Editing a minibinder against tubulin-specific chaperone A

The target is tubulin-specific chaperone A.

Target sequence: MSAEARQLKIKTGVVKRLAKEITMYQKEAEKQQARIQNLIDTGADEHDVRKQKEVLQESLVMIPDTQRRLQEAFADLEEFTQTVTDLKETPEFEAASAILEEARPQLSAEY

Starting binder sequence: MSREERIDRMIRRRLKVAIGNLKEEVEEILEESGELSEDDIQYLKELAESDLKDILRNYERLKRQ

Here is the predicted structure of the unmutated complex.
């Protein structure tokens, strides 16, 4: 495998993982919001509710950070594919093209 | 929670996620191929380096804010 094909694979993997991580943090935040609501509904102690809101905030803060990282990684991969067009018929280039298409809607998603 | 505590928790979480992702990559390759080829090893080294560099850049950015 050429160094350029390896870089395609790495950059593709970075985009894939960041897209997956955003979903993970969103699911964590949703679970935490539901947990907080249940604590409120069942009359839990005020300190317990506040503690869980702090945990929720940790997940919420990670989402914008991961979104910025995704935007940067996406741009980096997209630019790189334009410089290695001689690799168009490789599996690595096909995977890069696929993830760029698949992840593009997430670039504009509002969280 | 203080700003420093938030940064500490975020970086620790980033590291935990990166290690988990690397572990999954190794496991998937072994499950699919039964071994780590020379290309796989080089890929994993570069992947780990890329993840670490990104984590450390993020830490530096957060400290400056």

Every structure and binding outcome here is computed, not measured.

Round 1. Could Y43W make the binder attach better? Tyr43, in the binder's second helix, rests against target Lys9 and Ile10.

Prediction: No, it attaches less well, and no reliable bound arrangement emerges. Tryptophan may be too bulky for the spot that tyrosine fits.

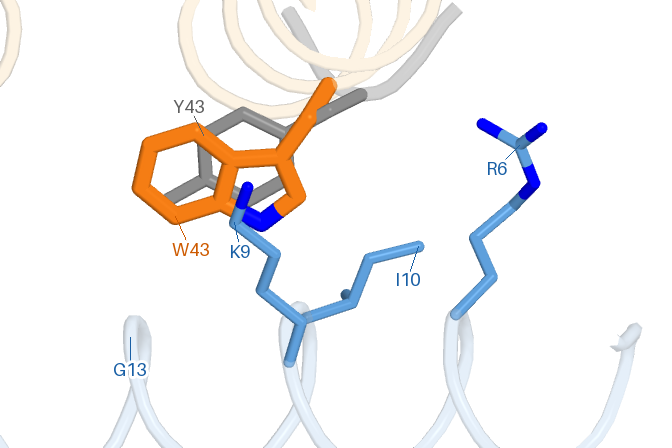
Y43W near target Arg6, Lys9 and Ile10, with the old side chain gray, the new one orange and target residues blue. In every panel, a dashed line is a polar contact in that particular model; the discussion ignores those that don't recur across predictions.

Round 2. Do R13Y and Y43D improve on the starting design, yes or no? First-helix Arg13 lies against target Tyr25 and forms a salt bridge with target Glu28, while binder Tyr43 covers target Lys9 and Ile10.

Prediction: No, the variant binds worse, and its placement is uncertain. Losing either the charge pair or the aromatic cover could be responsible.

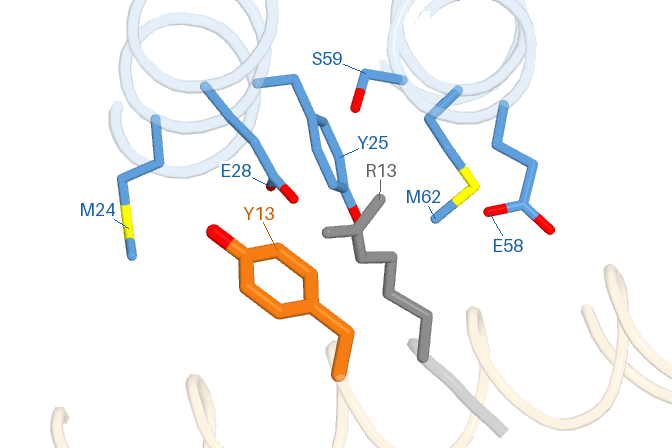
R13Y near target Tyr25, Glu28 and Met62.

Round 3. What is the expected effect of R9E? Arg9, in the binder's first helix, pairs with target Glu58.

Prediction: It diminishes binding, leaving no dependable model of the complex. The likely reason is that an attraction becomes a repulsion between acids.

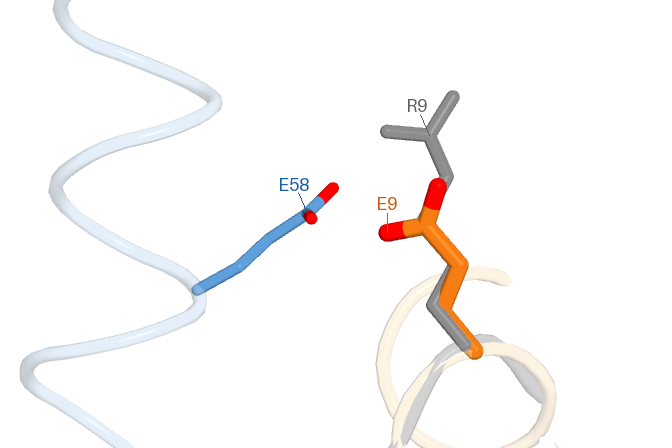
R9E near target Glu58, with the variant laid onto the earlier design's pose.

Round 4. Could N21D and D54M give a tighter hold? First-helix Asn21 touches target Arg17 and hydrogen-bonds to target Glu21. Second-helix Asp54 makes a salt bridge with target Arg69.

Prediction: No, a looser hold, without a convincing fit. The new aspartate may repel target Glu21, and methionine cannot balance the charge of target Arg69. Either could hurt.

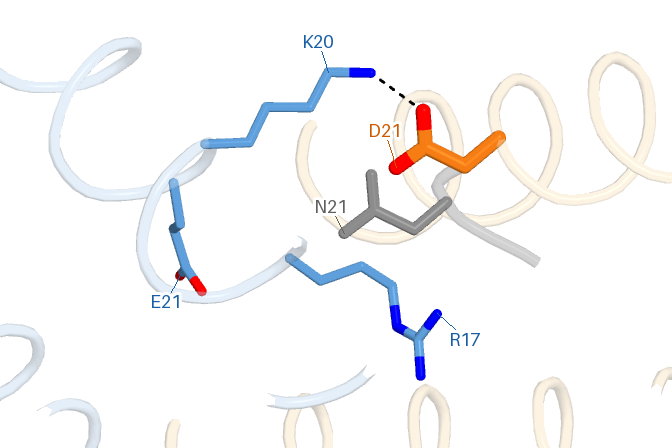
N21D near target Arg17, Lys20 and Glu21.

Round 5. Suppose V17F and N21W are introduced. What happens to binding? First-helix Val17 sits against target Glu21 and Met24, and binder Asn21 meets target Arg17 and Glu21.

Prediction: Probably little change, so the starting design stays. Binder Phe17 touches the same partners as valine, while binder Trp21 lies along target Arg17 and Lys20. Its predecessor's hydrogen bond is gone, as is a salt bridge from binder Arg14 to target Asp65, so gains and losses may cancel.

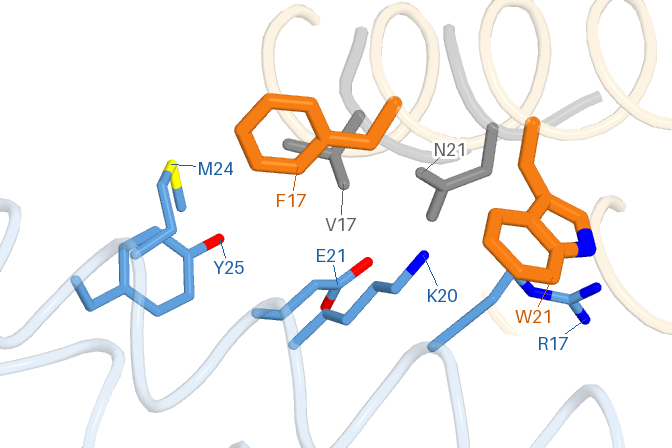
V17F and N21W near target Arg17, Lys20, Glu21 and Met24.

Round 6. Does the binder attach better after D39K? Asp39, in its second helix, forms a salt bridge with target Arg6.

Prediction: No, it attaches less well and cannot be placed with confidence. Lysine probably brings a positive charge too near the arginine.

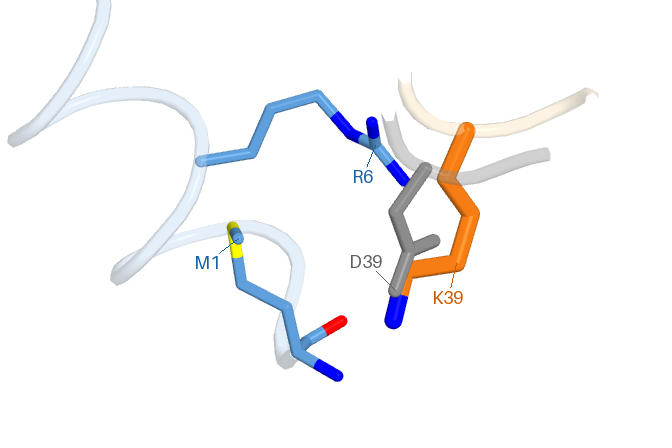
D39K near target Met1 and Arg6.

Round 7. Would you agree that Y43S makes a better binder? The edit replaces the tyrosine lying on target Lys9 and Ile10.

Prediction: Disagree; it binds worse, with no trustworthy arrangement. Serine is presumably too small to cover this patch. Since tryptophan also fares poorly, the site seems to need a particular size and shape.

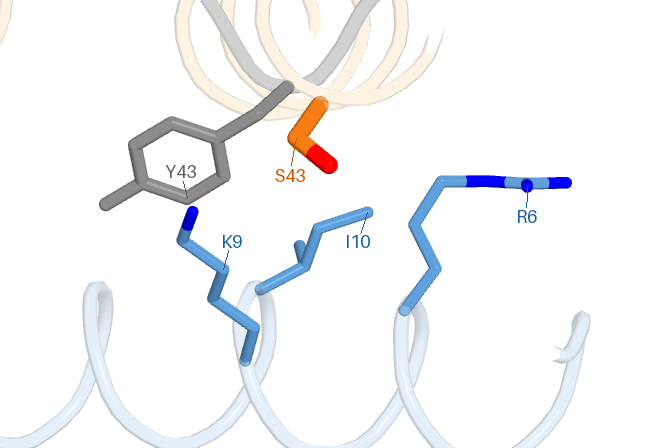
Y43S near target Arg6, Lys9 and Ile10.

Round 8. What effect should we expect from Q42N and D54N? In the binder's second helix, Gln42 leans on target Arg6 and Asp54 pairs with target Arg69.

Prediction: Binding diminishes, and the docking becomes unreliable. Asparagine keeps aspartate's shape but drops its charge, a plausible cost beside an arginine. Shortening binder residue 42 may also matter.

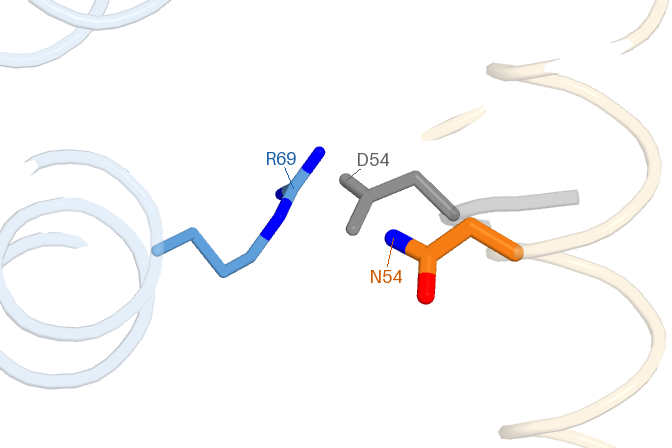
D54N near target Arg69.

Round 9. Could R13K and E25V tighten the hold? In the binder's first helix, Arg13 engages target Tyr25 and Glu28, while Glu25 only grazes target Arg17.

Prediction: No, the hold loosens, and no clear binding position emerges. Lysine keeps the charge but lacks arginine's reach and flat tip. That may matter, though the valine edit could also be responsible.

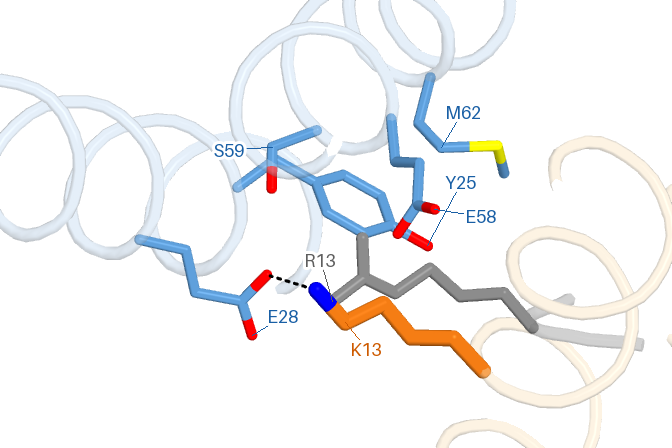
R13K near target Tyr25, Glu28 and Met62.

Round 10. Suppose we make L47F. How does binding respond? Leu47, in the binder's second helix, presses against target Arg17.

Prediction: It likely improves, and this becomes the best design so far. Phenylalanine keeps the same partner, although binder Val17 eases away from target Glu21. An aromatic face may suit arginine's long chain and flat, charged end better than leucine does.

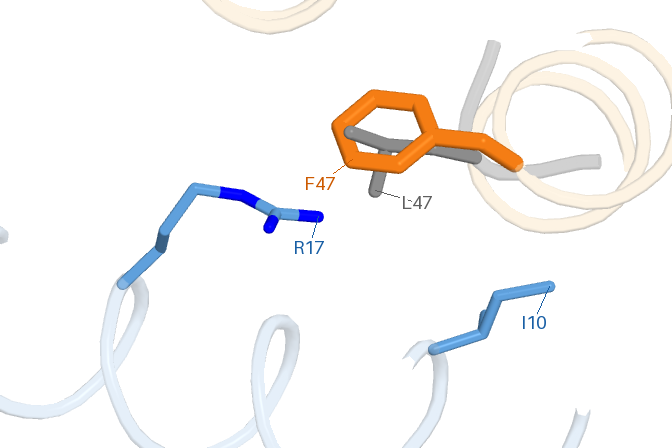
L47F near target Ile10 and Arg17.

Round 11. Does the binder attach better with E46N and F47L? Second-helix Glu46 touches target Arg6 and Ile10, salt-bridges to that arginine and hydrogen-bonds to target Gln7. Binder Phe47 lies on target Arg17.

Prediction: No, it attaches far less well, with no credible bound arrangement. F47L merely restores the starting residue, so this is the starting design plus E46N. The lost fit therefore points to a need for glutamate's charge or length.

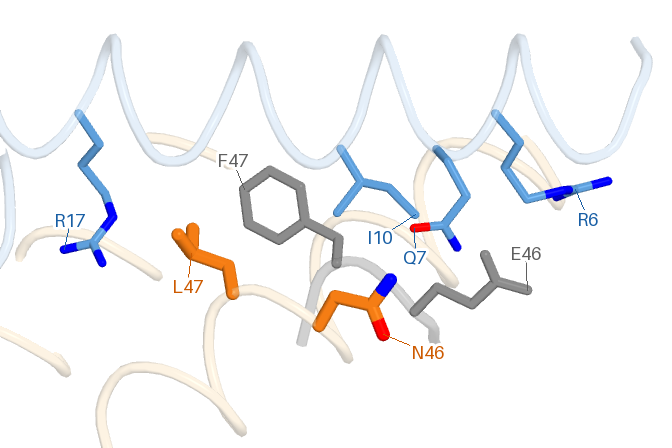
E46N and F47L near target Arg6, Gln7, Ile10 and Arg17.

Round 12. Do V17L and S50A beat the best design so far? Binder Val17 now only brushes target Glu21, and second-helix Ser50 has scant contact with target Ile10 and Val14.

Prediction: Yes, the variant binds better, and both edits are carried forward. Binder Leu17 reaches target Glu21 and Met24, while binder Ala50 stays at the fringe. Leucine's reach may help, as may alanine's tendency to form helices; the two are not tested apart.

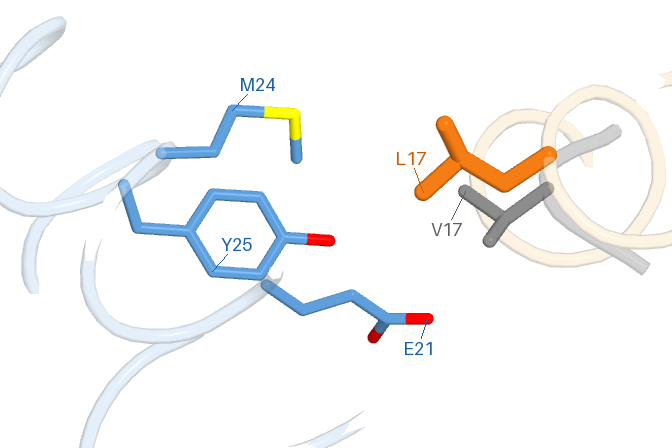
V17L near target Glu21, Met24 and Tyr25.

Round 13. What is the expected effect of R14Q and N21F? First-helix Arg14 touches target Met62 and Arg69, putting positive charges close together. Binder Asn21 touches target Arg17.

Prediction: They enhance binding, and both are kept. Binder Gln14 retains the old partners and hydrogen-bonds to target Asp65. Binder Phe21 spreads over target Arg17, Lys20 and Glu21, and binder Arg13 gains contact with target Met62. Reduced repulsion and broader packing could each contribute.

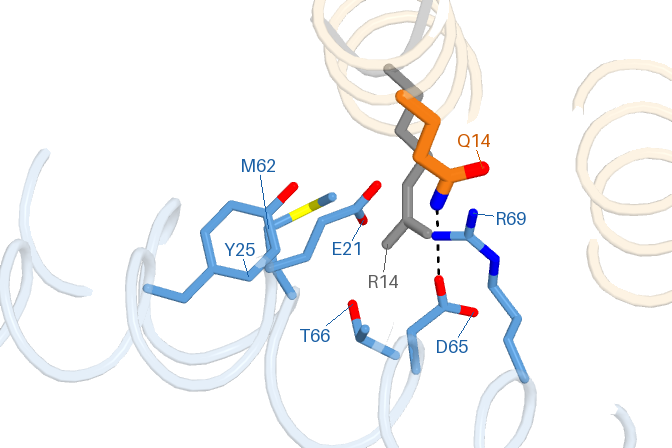
R14Q near target Met62, Asp65 and Arg69.

Round 14. Could Q42E and D54E give a tighter hold? Binder Gln42 now makes only glancing contact with target Arg6, and binder Asp54 pairs with target Arg69.

Prediction: Yes, a tighter hold, making this the best design so far. Binder Glu54 keeps the salt bridge and also lies against the arginine, while binder Glu42 remains peripheral. Elsewhere, binder Leu17 reaches target Tyr25 and binder Asp39 regains its bridge to target Arg6. A longer acid and extra negative charge near the arginines may both help.

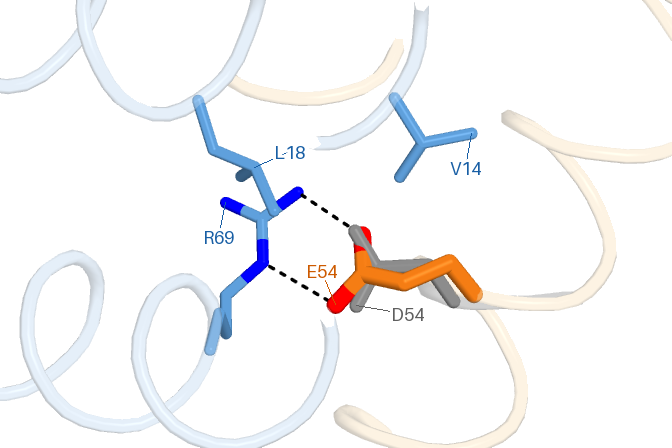
D54E near target Val14, Leu18 and Arg69.

Round 15. Suppose F21A and F47W are introduced. What happens to binding? Both binder phenylalanines rest on target Arg17, and Phe21 also covers target Lys20.

Prediction: It probably weakens greatly. Binder Ala21 hardly reaches the arginine, and binder Trp47 only skims target Ile10 and Gly13. Binder Tyr43 loses a contact it had with target Arg6. New salt bridges, from binder Glu24 to target Lys20 and binder Glu54 to target Arg17, apparently cannot replace the lost packing.

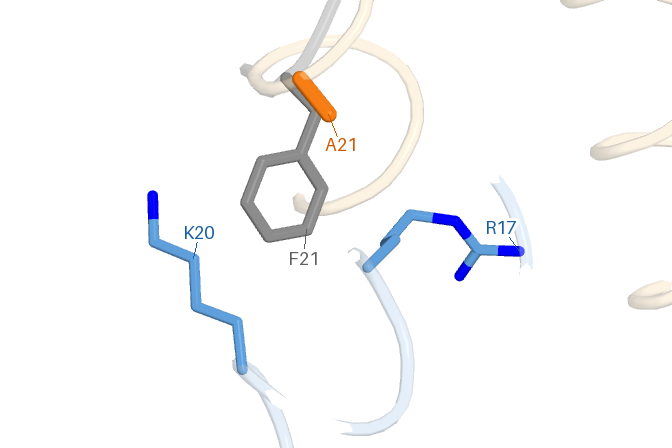
F21A near target Arg17 and Lys20.

Round 16. Does the binder attach better after M10R and D51V? First-helix Met10 lies against target Met62 and Asp65, and second-helix Asp51 forms a salt bridge with target Arg17.

Prediction: No, it attaches far less well. Binder Arg10 keeps only target Met62, and binder Val51 touches target Arg17 without balancing its charge. Binder Arg13 and Gln14 both leave target Met62, and the hydrogen bond from Gln14 disappears. Binder Glu24 gains target Lys20 and binder Phe47 gains target Gly13, but the disturbed packing and missing acid probably outweigh this.

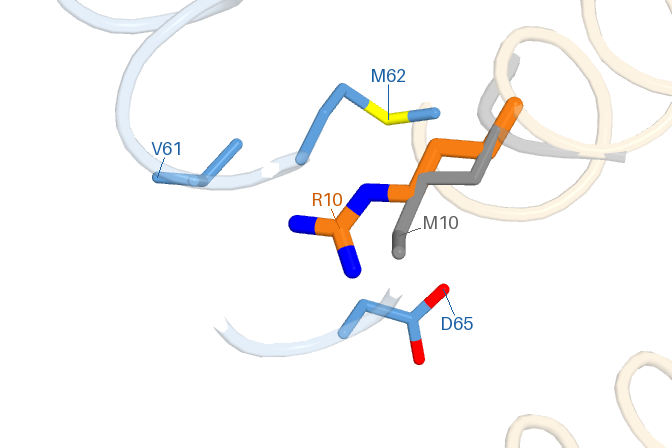
M10R near target Val61, Met62 and Asp65.

Round 17. Would you agree that D39G and E46R make a better binder? Binder Asp39 and Glu46 both pair with target Arg6, and Glu46 also touches target Ile10.

Prediction: Disagree; it binds far worse and sits differently on the target. Binder Gly39 has no lasting contact, while binder Arg46 pairs with target Glu72. Removing one acid and reversing the other's charge plausibly undoes the anchor at target Arg6.

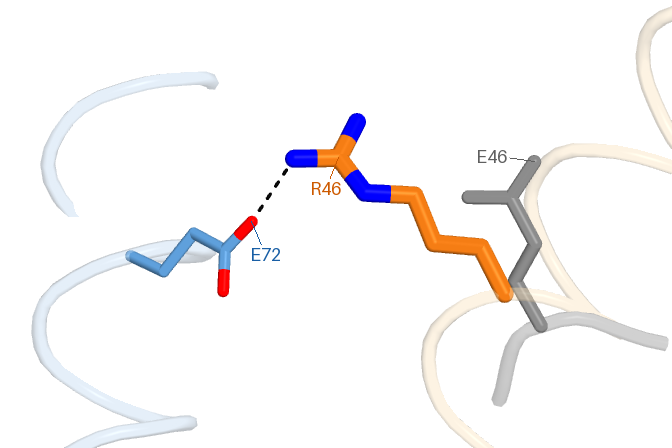
E46R near target Glu72, with the old binder laid onto the new pose.

Round 18. What should we expect from L17V and F47Y? Binder Leu17 meets target Glu21, Met24 and Tyr25, and binder Phe47 rests on target Arg17.

Prediction: Essentially no effect on binding, so neither edit is kept. Binder Val17 holds target Glu21 and Met24 but misses Tyr25. Binder Tyr47 preserves the packing and adds a hydrogen bond to target Arg17, while binder Tyr43 slips off target Arg6. Both edits may be tolerated, or their effects may offset each other.

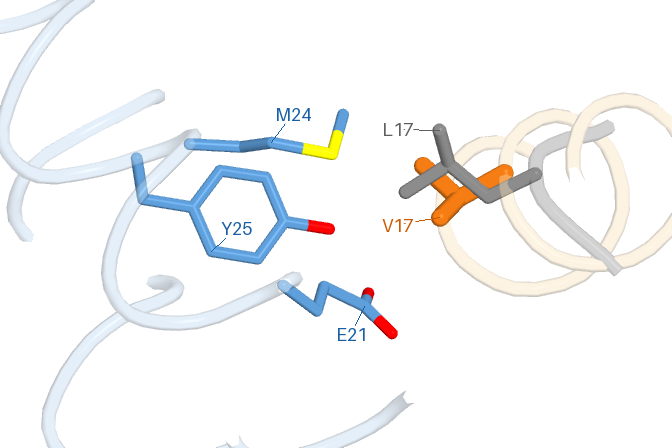
L17V near target Glu21, Met24 and Tyr25.

Round 19. Could F47D and A50W tighten the hold? Binder Phe47 covers target Arg17, and binder Ala50 lies just within reach of target Ile10 and Val14.

Prediction: No, the hold is much looser. Binder Asp47 salt-bridges to target Arg17 and binder Trp50 presses on target Val14. However, binder Leu17 loses target Tyr25, and binder Glu46 no longer packs against target Arg6 and Ile10. The charge pair may be a poor substitute for the ring, or tryptophan may wedge the surfaces apart.

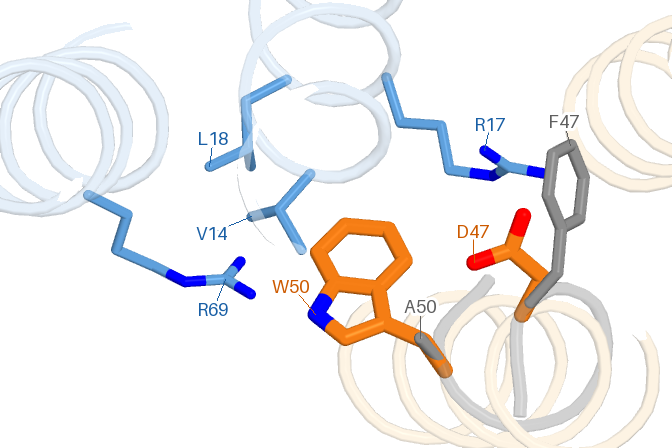
A50W and F47D near target Val14, Arg17 and Arg69, with the old binder laid onto the new pose.

The best design overall comes from round 14 and carries R14Q, V17L, N21F, Q42E, L47F, S50A and D54E. It is predicted to bind far better than the starting design, with a confidently modelled interface.

Final binder sequence: MSREERIDRMIRRQLKLAIGFLKEEVEEILEESGELSEDDIEYLKEFAEADLKEILRNYERLKRQ

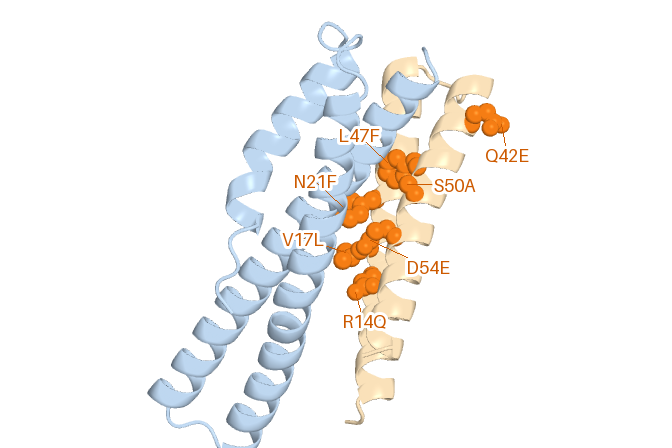
The final complex, with the target pale blue, the binder pale orange and side chains that differ from the start as orange spheres.

Against this helical, highly charged target surface, the predictions favor complementary charges backed by close packing. On the binder's second helix, they favor acids facing the target's arginines: Asp39 and Glu46 for Arg6, Asp51 for Arg17, and Glu54 for Arg69. They also favor tyrosine at binder position 43, over target Lys9 and Ile10, and phenylalanine at 47, against target Arg17, where tyrosine may also serve. In the final model, binder Asn58 and Arg61 add polar links to target Asp65.

On the binder's first helix, the predictions favor arginines at 9 and 13, facing target Glu58 and Glu28, with methionine at 10 and neutral glutamine at 14 beside target Met62. Position 17 accepts several nonpolar side chains near target Met24, and phenylalanine at 21 covers target Arg17 and Lys20. Many of these preferences rest on paired edits and remain tentative.

The predictions argue against reversing or removing the paired charges, replacing binder Tyr43 with a larger or smaller residue, and giving up the rings around target Arg17. Tryptophan at binder position 47 or 50 appears only in much poorer variants, and a new salt bridge seems unlikely to repay the loss of good packing.